# A minibinder for a response regulatory domain

The target is a response regulatory domain-containing protein from Thalassobaculum.

Target sequence: MGPRTALVADDCALTREVHADLLRSIGLAVTAVGSGNAAAEAVRRAIAAHRRVYDLTLLDFDMADGDGLSSARQIRSAQAGLWAAPLLCVTGHRLDRVEPACFAAGFDAVLSKPFRLETVARWLRNPAVG

Starting binder sequence: SEEQKARDEREWQAIKPKRLATIRRLAGLTGNEGILGQVDGFVADPEVPATEKALYLRLVIRKLARRYRAQLAA

This is the structural model for those sequences.
Amino acid sequence: MGPRTALVADDCALTREVHADLLRSIGLAVTAVGSGNAAAEAVRRAIAAHRRVYDLTLLDFDMADGDGLSSARQIRSAQAGLWAAPLLCVTGHRLDRVEPACFAAGFDAVLSKPFRLETVARWLRNPAVG
Amino acid sequence: SEEQKARDEREWQAIKPKRLATIRRLAGLTGNEGILGQVDGFVADPEVPATEKALYLRLVIRKLARRYRAQLAA
């Protein structure tokens, strides 16, 4: 049984790398991509190859090539009828300003930038199971 | 334990000013000032353990320092 996997999408290279290393610090194998469209493609590719879906996906809210809302909708569509793993939005905006749109797009929660490791660990312990 | 948390907090407070100053300097040198709001908010968050704050700052410094070295090599 290999390590749990995470997908991280953020178009800021610095933030993406720091978030990836934070997740690696708690034992996750991390795939990091630079856009919402790249995140959706990574999910579709994982499904097509009959591999496990990512155990956790973290998407930035604002991204130039496929924002977080668009990416979340694509990911939820691709996973339709499959086990739905936690999909979390990470944002620098006020959470209350973006939460309604995020939940409508299929996010399970909205987190501050940077996210707290314990919050992510709780989602890994108690994933949404479809 | 309470004793370990107190030790972690003391160690954190000792390193905090220097690491934050390093981050601000490197962010300026590399054009990454956009990270500073996130850094300040995270270190101010009482729900984040001292050890996690220390880890986060070390990672930010590592990535900024790498970017600065890459600029000098170009």

All structures and effects described here come from computation, and none has been measured.

## Helix 3 of the binder

The first mutant changes L to M at position 55, and its predicted affinity is about the same as that of the starting design, which serves as the reference. In helix 3, L55 rests against target L22. The longer, unbranched methionine meets target S25 instead, and binder D45 forms a salt bridge with target R116 elsewhere. The gains and the loss appear to balance, and the change is not kept.

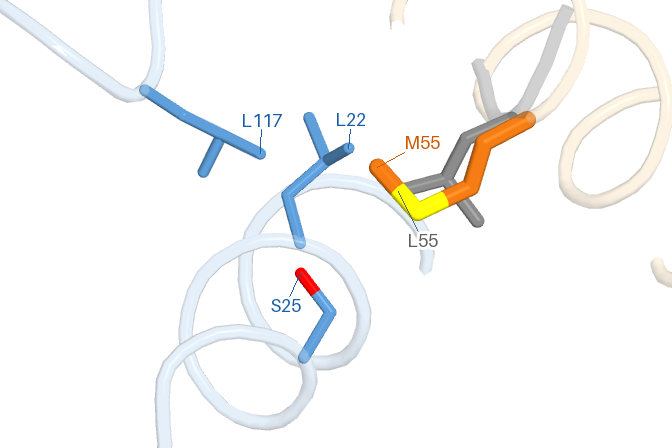
L to M at position 55, with the old side chain in gray, the new one in orange, and target L22, S25 and L117 in blue. The close-ups each come from a single predicted structure, whose polar contacts are dashed; the text counts only contacts that most of the models share.

With K to R at position 63, computed binding goes up. The helix 3 lysine lies along target L14, E17 and V18 and forms a salt bridge with D21. Arginine keeps all of these except L14, while binder R67 picks up packing against target A13. The broad guanidinium group may pair better with the aspartate, enough to offset its closeness to the positive charge of target R24. This mutant becomes the reference.

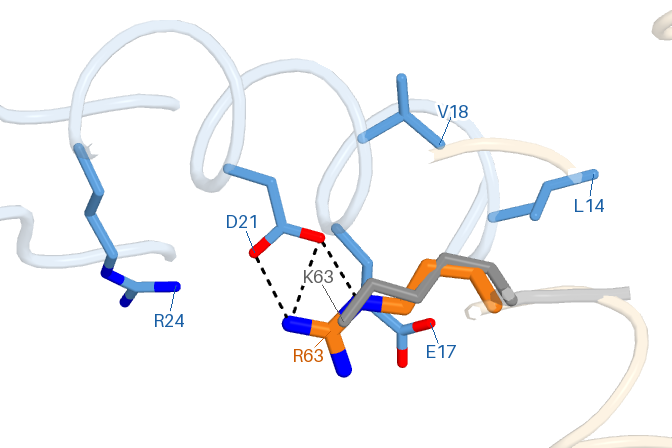
K to R at position 63, beside target L14, E17, V18, D21 and R24.

A mutant combining E to F at position 52 with R to T at position 62 is expected to be a far weaker binder. Both helix 3 residues make polar contacts in the reference: E52 hydrogen bonds to the backbone of target L117 and packs against that residue, and R62 forms a salt bridge with target D21. Phenylalanine cannot make such a hydrogen bond, and threonine is short and uncharged. The mutant has no reliable placement on the target, and either loss could be responsible.

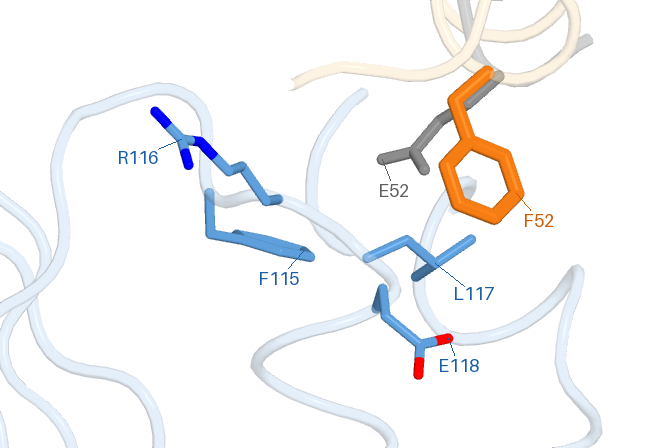
E to F at position 52, with target F115, R116, L117 and E118.

Changing Q to M at position 71 leaves computed binding essentially level. This position lies near the end of helix 3, where neither side chain makes lasting contact with the target. A more hydrophobic residue presumably has nothing to bury itself against, and the reference keeps Q71.

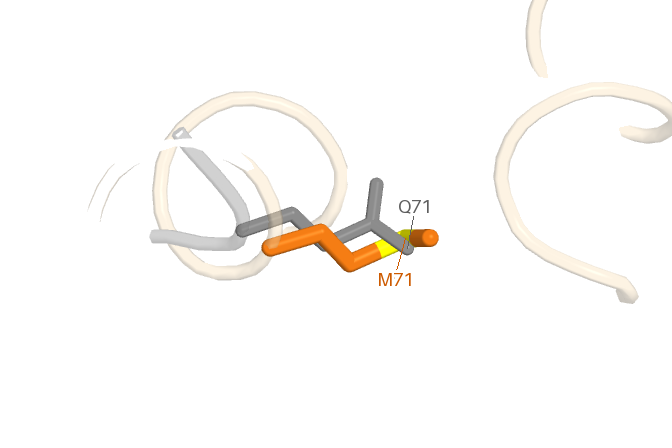
Q to M at position 71, with no target residue near enough to be drawn.

## The surface around target V18, L22 and P114

The calculation strongly disfavors F to S at position 42 together with L to D at position 59. In the reference, F42 of helix 2 covers target P114 and R116, while L59 of helix 3 sits against target D21 and L22. Serine offers little of the ring's surface, and aspartate would bring a negative charge next to both an acid and a hydrocarbon side chain. Both are plausible costs, but the mutant yields no dependable complex and their shares cannot be separated.

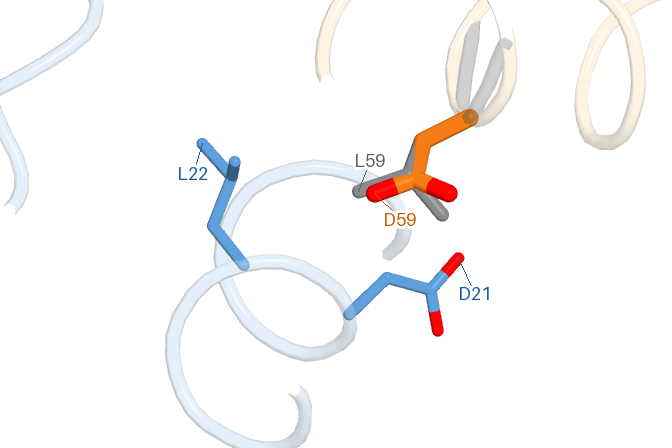
L to D at position 59, with the mutant laid onto the reference pose beside target D21 and L22.

Predicted affinity is much lower for F to D at position 42 combined with D to W at position 45. The aspartate at 42 holds neither of the ring's contacts with target P114 and R116. In the binder's loop, D45 only grazes target R116, and the tryptophan replacing it reaches P114, while binder E47 loses its packing on R116. The new ring evidently does not rescue the pair. Both mutants lacking F42 fare poorly, which suggests that this ring matters, though neither tests it alone.

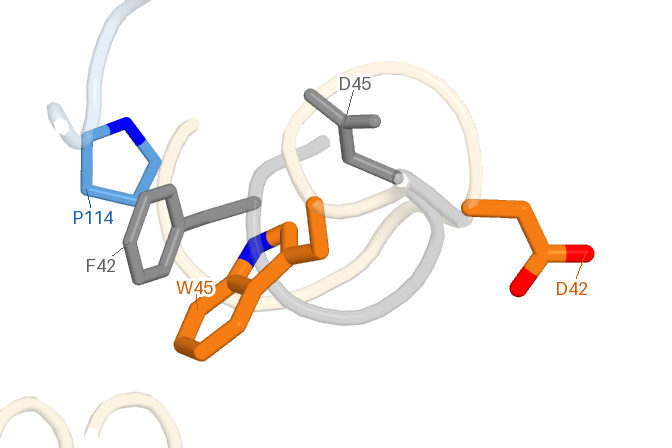
F to D at position 42 and D to W at position 45 near target P114, with the reference binder laid onto the new pose.

On its own, Y to H at position 56 makes computed binding go down sharply. Y56 projects from helix 3 onto target V18 and P114, spanning a helix and a loop of the target. Histidine only brushes V18, L22 and P114, and binder R67 loses its packing against target A13. The smaller, more polar ring seems unable to fill this largely nonpolar site.

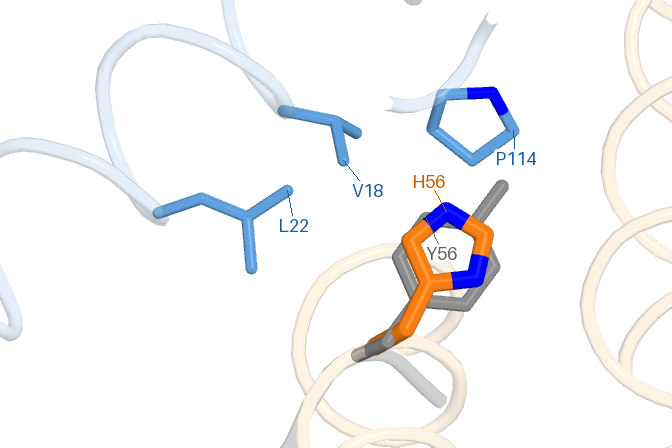
Y to H at position 56, among target V18, L22 and P114.

The mutant with Y to F at position 56 and L to W at position 64 is heavily disfavored by the calculation. The first change removes the hydroxyl from the ring that lies on target V18 and P114. The second puts a bulky indole on helix 3 where leucine fits against target L14. No trustworthy bound arrangement emerges, so crowding, the missing hydroxyl or both could be at work. The reference still differs from the start only at position 63.

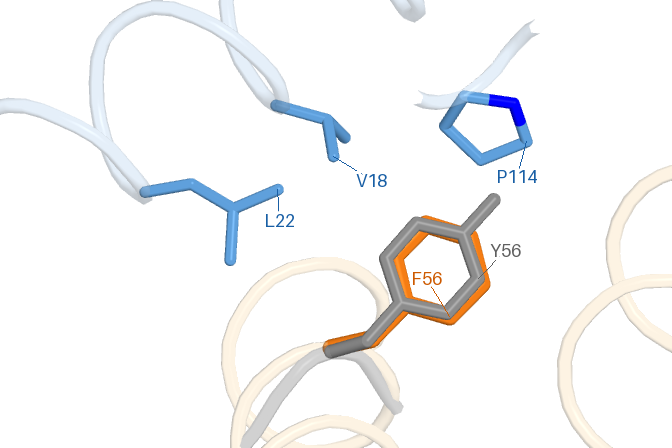
Y to F at position 56, shown with target V18, L22 and P114.

## Helix 1 and the contact face of helix 3

Changing G to P at position 28 gives a mutant that is expected to be a stronger binder. Neither residue at this helix 1 position keeps contact with the target, and the only difference at the interface is that binder R67 stops packing against target L14. The contacts do not explain the gain. Proline restricts the backbone far more than glycine and might steady the local fold, but that is conjecture. P28 is carried forward in the new reference.

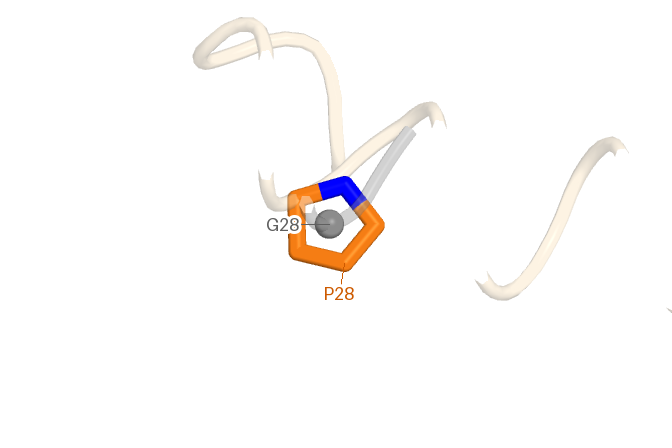
G to P at position 28, where no target residue lies within drawing distance.

Predicted affinity is higher when I to V at position 15 accompanies L to I at position 59. Position 15, in helix 1, has no persistent target contact before or after. At 59, isoleucine retains leucine's contacts with target D21 and L22 and adds V18, while binder R67 shifts its packing from target A13 to L14. Branching closer to the backbone may fit this stretch of target helix better, although an indirect contribution from binder V15 cannot be excluded. Both changes enter the reference.

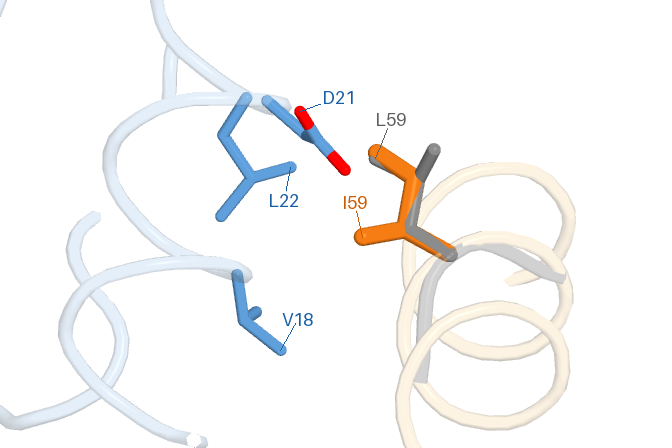
L to I at position 59, against target V18, D21 and L22.

For Y to S at position 56 paired with R to K at position 67, computed binding goes down steeply. In the current reference, Y56 touches target V18, L22 and P114, and R67, farther along helix 3, leans on target L14. The mutant cannot be placed on the target with any certainty. Lysine preserves the charge at 67 whereas serine removes the whole ring at 56, so the latter is the likelier cause, in line with the histidine mutant.

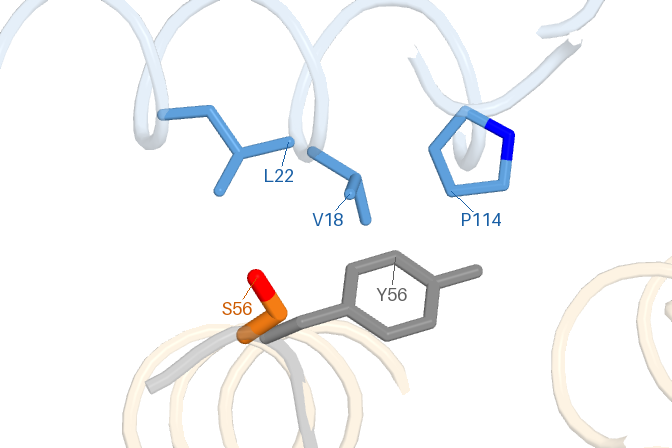
Y to S at position 56, with the mutant superimposed on the reference pose near target V18, L22 and P114.

Made alone, Y to F at position 56 lowers predicted affinity. Phenylalanine meets the same target residues, V18, L22 and P114, and binder Q38 even gains a contact with P114. The comparison points to the tyrosine hydroxyl, yet no hydrogen bond from it to the target is seen, so the contacts leave its role unexplained. The drop is smaller than when this change came with tryptophan at 64, hinting that the tryptophan carries a cost of its own, although the references differ.

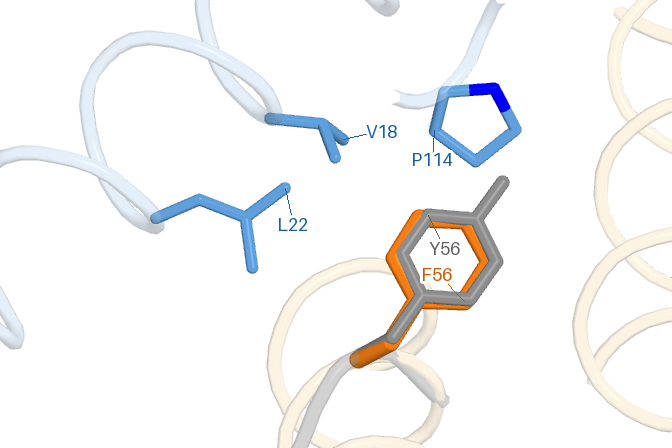
Y to F at position 56, facing target V18, L22 and P114.

## The patch around target L14

The change of N to A at position 32 is disfavored by the calculation. N32 in helix 2 is one of several binder residues gathered around target L14, along with I35, L64 and R67. Alanine hardly reaches that leucine. Although asparagine is polar, it appears to supply useful packing surface that a methyl group cannot match, and it stays in the reference.

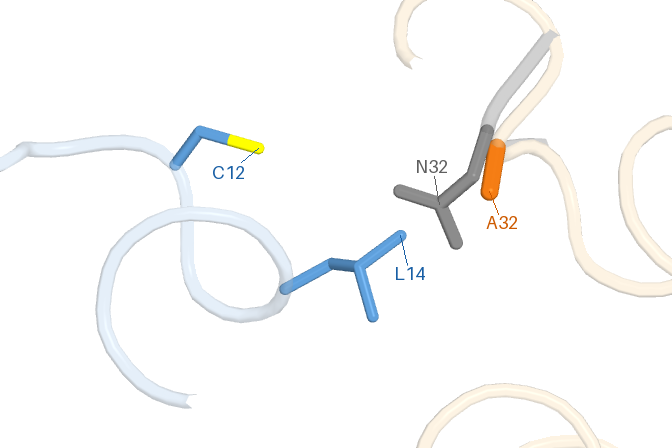
N to A at position 32, next to target C12 and L14.

A much weaker binder is expected from R to Q at position 62 together with R to F at position 63. Both arginines form salt bridges with target D21, and both bridges disappear. Q62 makes no lasting contact, while F63 keeps target E17 but leaves V18 for A13 and L14.

The effects spread along the interface. Binder V60 comes away from target V18, and binder L64 and R67 from target L14. New contacts from binder E47, L55 and R66, to target R116, L22 and E17 respectively, do not make up the difference. A reasonable inference is that charge pairing with D21 helps hold helix 3 in position for its nonpolar contacts.

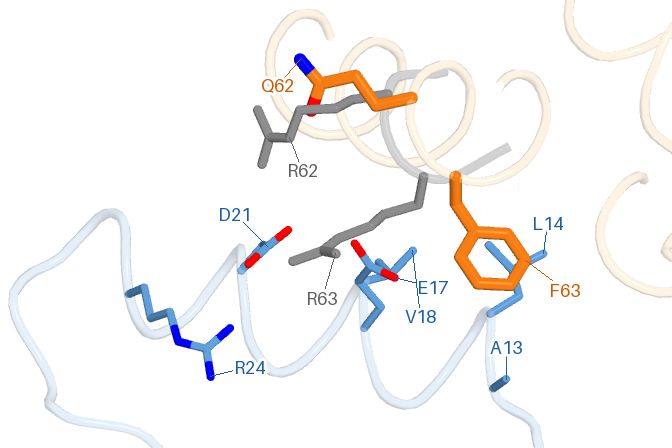
R to Q at position 62 and R to F at position 63, with target A13, L14, E17, V18, D21 and R24.

Computed binding goes down with N to R at position 32 and I to V at position 35. Both helix 2 positions still touch target L14, so the pattern of contacts does not account for the result. Valine offers less nonpolar surface than isoleucine, and a long, charged arginine may be a poorer neighbor for leucine, but this mutant does not distinguish the two possibilities.

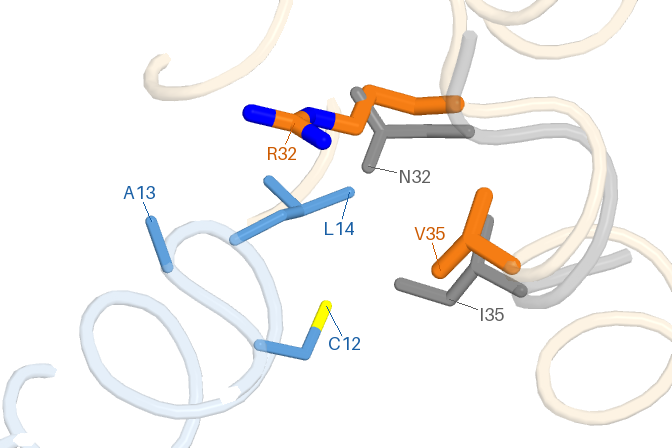
N to R at position 32 and I to V at position 35, near target C12, A13 and L14.

When D to W at position 45 is combined with L to W at position 64, predicted affinity is far lower. Each tryptophan finds a partner: W45 lies against target R116, which the aspartate only skimmed, and W64 remains on target L14. Binder I35, however, loses its hold on L14. The large ring at 64 may displace its neighbor from their shared partner, although neither tryptophan has been tested alone. The reference is unchanged.

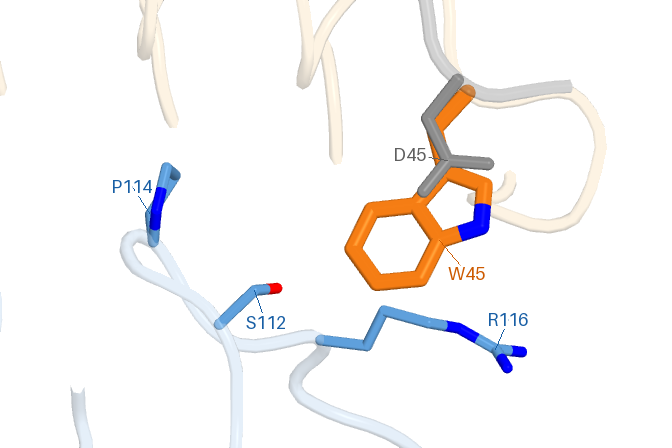
D to W at position 45, beside target S112, P114 and R116.

## Helix 3 and the loop before it

The pairing of E to P at position 52 with Y to G at position 56 is strongly disfavored by the calculation. In the reference, E52 lies against target R116 and L117 and hydrogen bonds to the L117 backbone, while Y56 covers target V18, L22 and P114. Proline lacks the carboxylate, glycine has no side chain, and either can alter the stability of a helix. No well-defined complex is obtained, which may reflect lost contacts, a disturbed helix 3 or both.

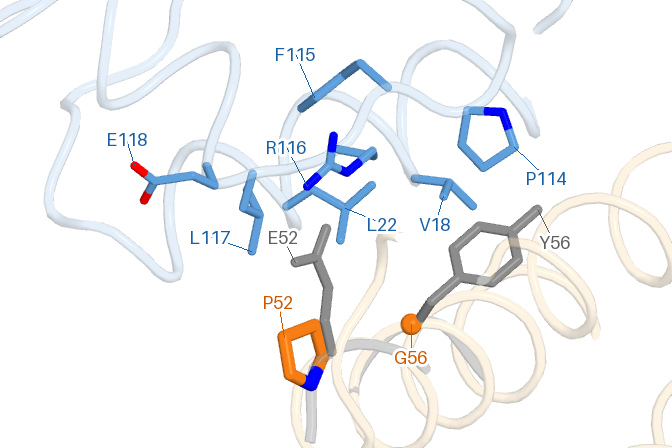
E to P at position 52 and Y to G at position 56, laid onto the reference pose with target V18, L22 and P114 through E118.

With V to A at position 48 and R to H at position 67, computed binding goes up. In the loop, alanine still touches target R116 despite its smaller size. Histidine keeps the contact with target L14 and adds a hydrogen bond to E17. Binder E47 now packs against target R116, and binder E52 gains a hydrogen bond to the backbone of target E118, though it also comes near that residue's negative charge.

The smaller residue at 48 may let the loop settle closer, and histidine may suit a spot that calls for both packing and hydrogen bonding. Neither can be credited alone, and both are adopted into the reference.

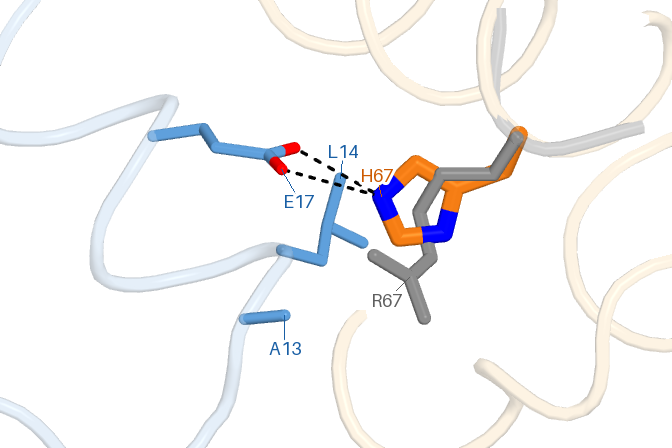
R to H at position 67, with target A13, L14 and E17.

The mutant carrying Y to M at position 56 is expected to be a much weaker binder. Tyrosine bridges target V18 and P114 in this reference, whereas methionine holds only P114, and binder R63 also loses its contact with V18. Hydrophobic character alone thus seems insufficient, with a flexible chain a poor substitute for a broad, rigid ring. Y56 is retained.

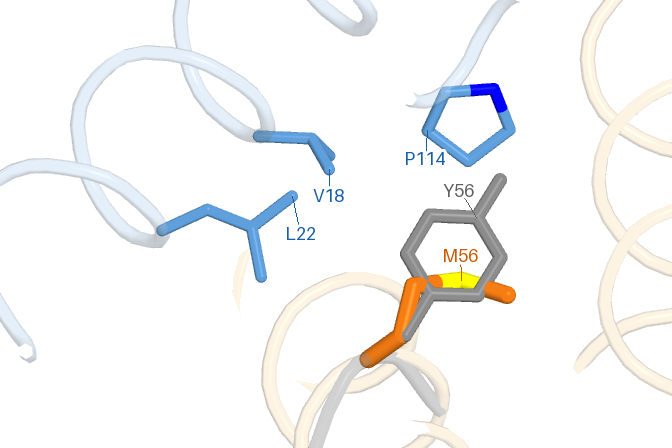
Y to M at position 56, alongside target V18, L22 and P114.

## The interface as a whole

The best design carries I to V at position 15, G to P at position 28, V to A at position 48, L to I at position 59, K to R at position 63 and R to H at position 67. Its predicted affinity is far higher than that of the starting binder, and its interface is modelled with confidence.

Final binder sequence: SEEQKARDEREWQAVKPKRLATIRRLAPLTGNEGILGQVDGFVADPEAPATEKALYLRIVIRRLARHYRAQLAA

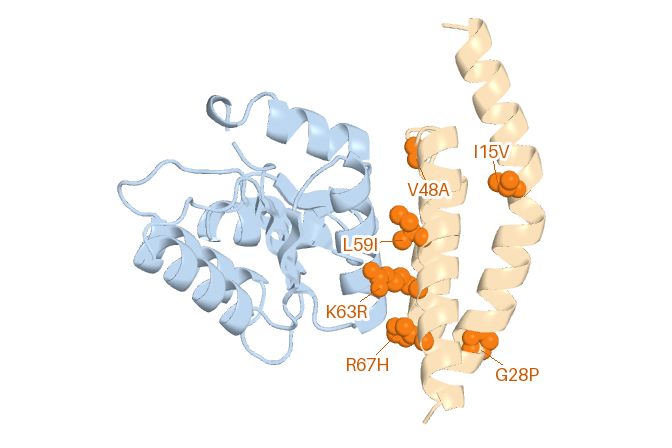
The whole final complex, with the target in pale blue, the binder in pale orange and the side chains that differ from the start as orange spheres.

The predictions favor a binder that spans both the target helix bearing L14, V18 and L22 and the segment from K113 to E118. The clearest preference is for tyrosine at binder position 56, between target V18 and P114. Phenylalanine falls short there, and histidine and methionine fall much further. The surrounding nonpolar contacts come from binder F42 on target P114 and R116, I59 on V18 and L22, and V60 on V18, while position 55 accepts leucine or methionine. Around target L14, the favored arrangement is a cluster of medium-sized binder side chains: N32, I35 and L64.

Polar contacts border this core. The calculation favors positive charge at binder positions 62 and 63 opposite target D21, with arginine preferred to lysine at 63. The favored design also has a glutamate at 52 to meet the backbone of target L117 and E118, a histidine at 67 to hydrogen bond with target E17, and a small residue at 48 beside target R116. Away from the contacts, proline is preferred to glycine at 28.

The predictions argue against replacing Y56 or trimming N32 to alanine. Less conclusively, because these changes come only in pairs, they also argue against small polar residues at 42, an acid at 59 facing target D21, removal of the carboxylate at 52 or of the arginines at 62 and 63, and tryptophan at 45 or 64.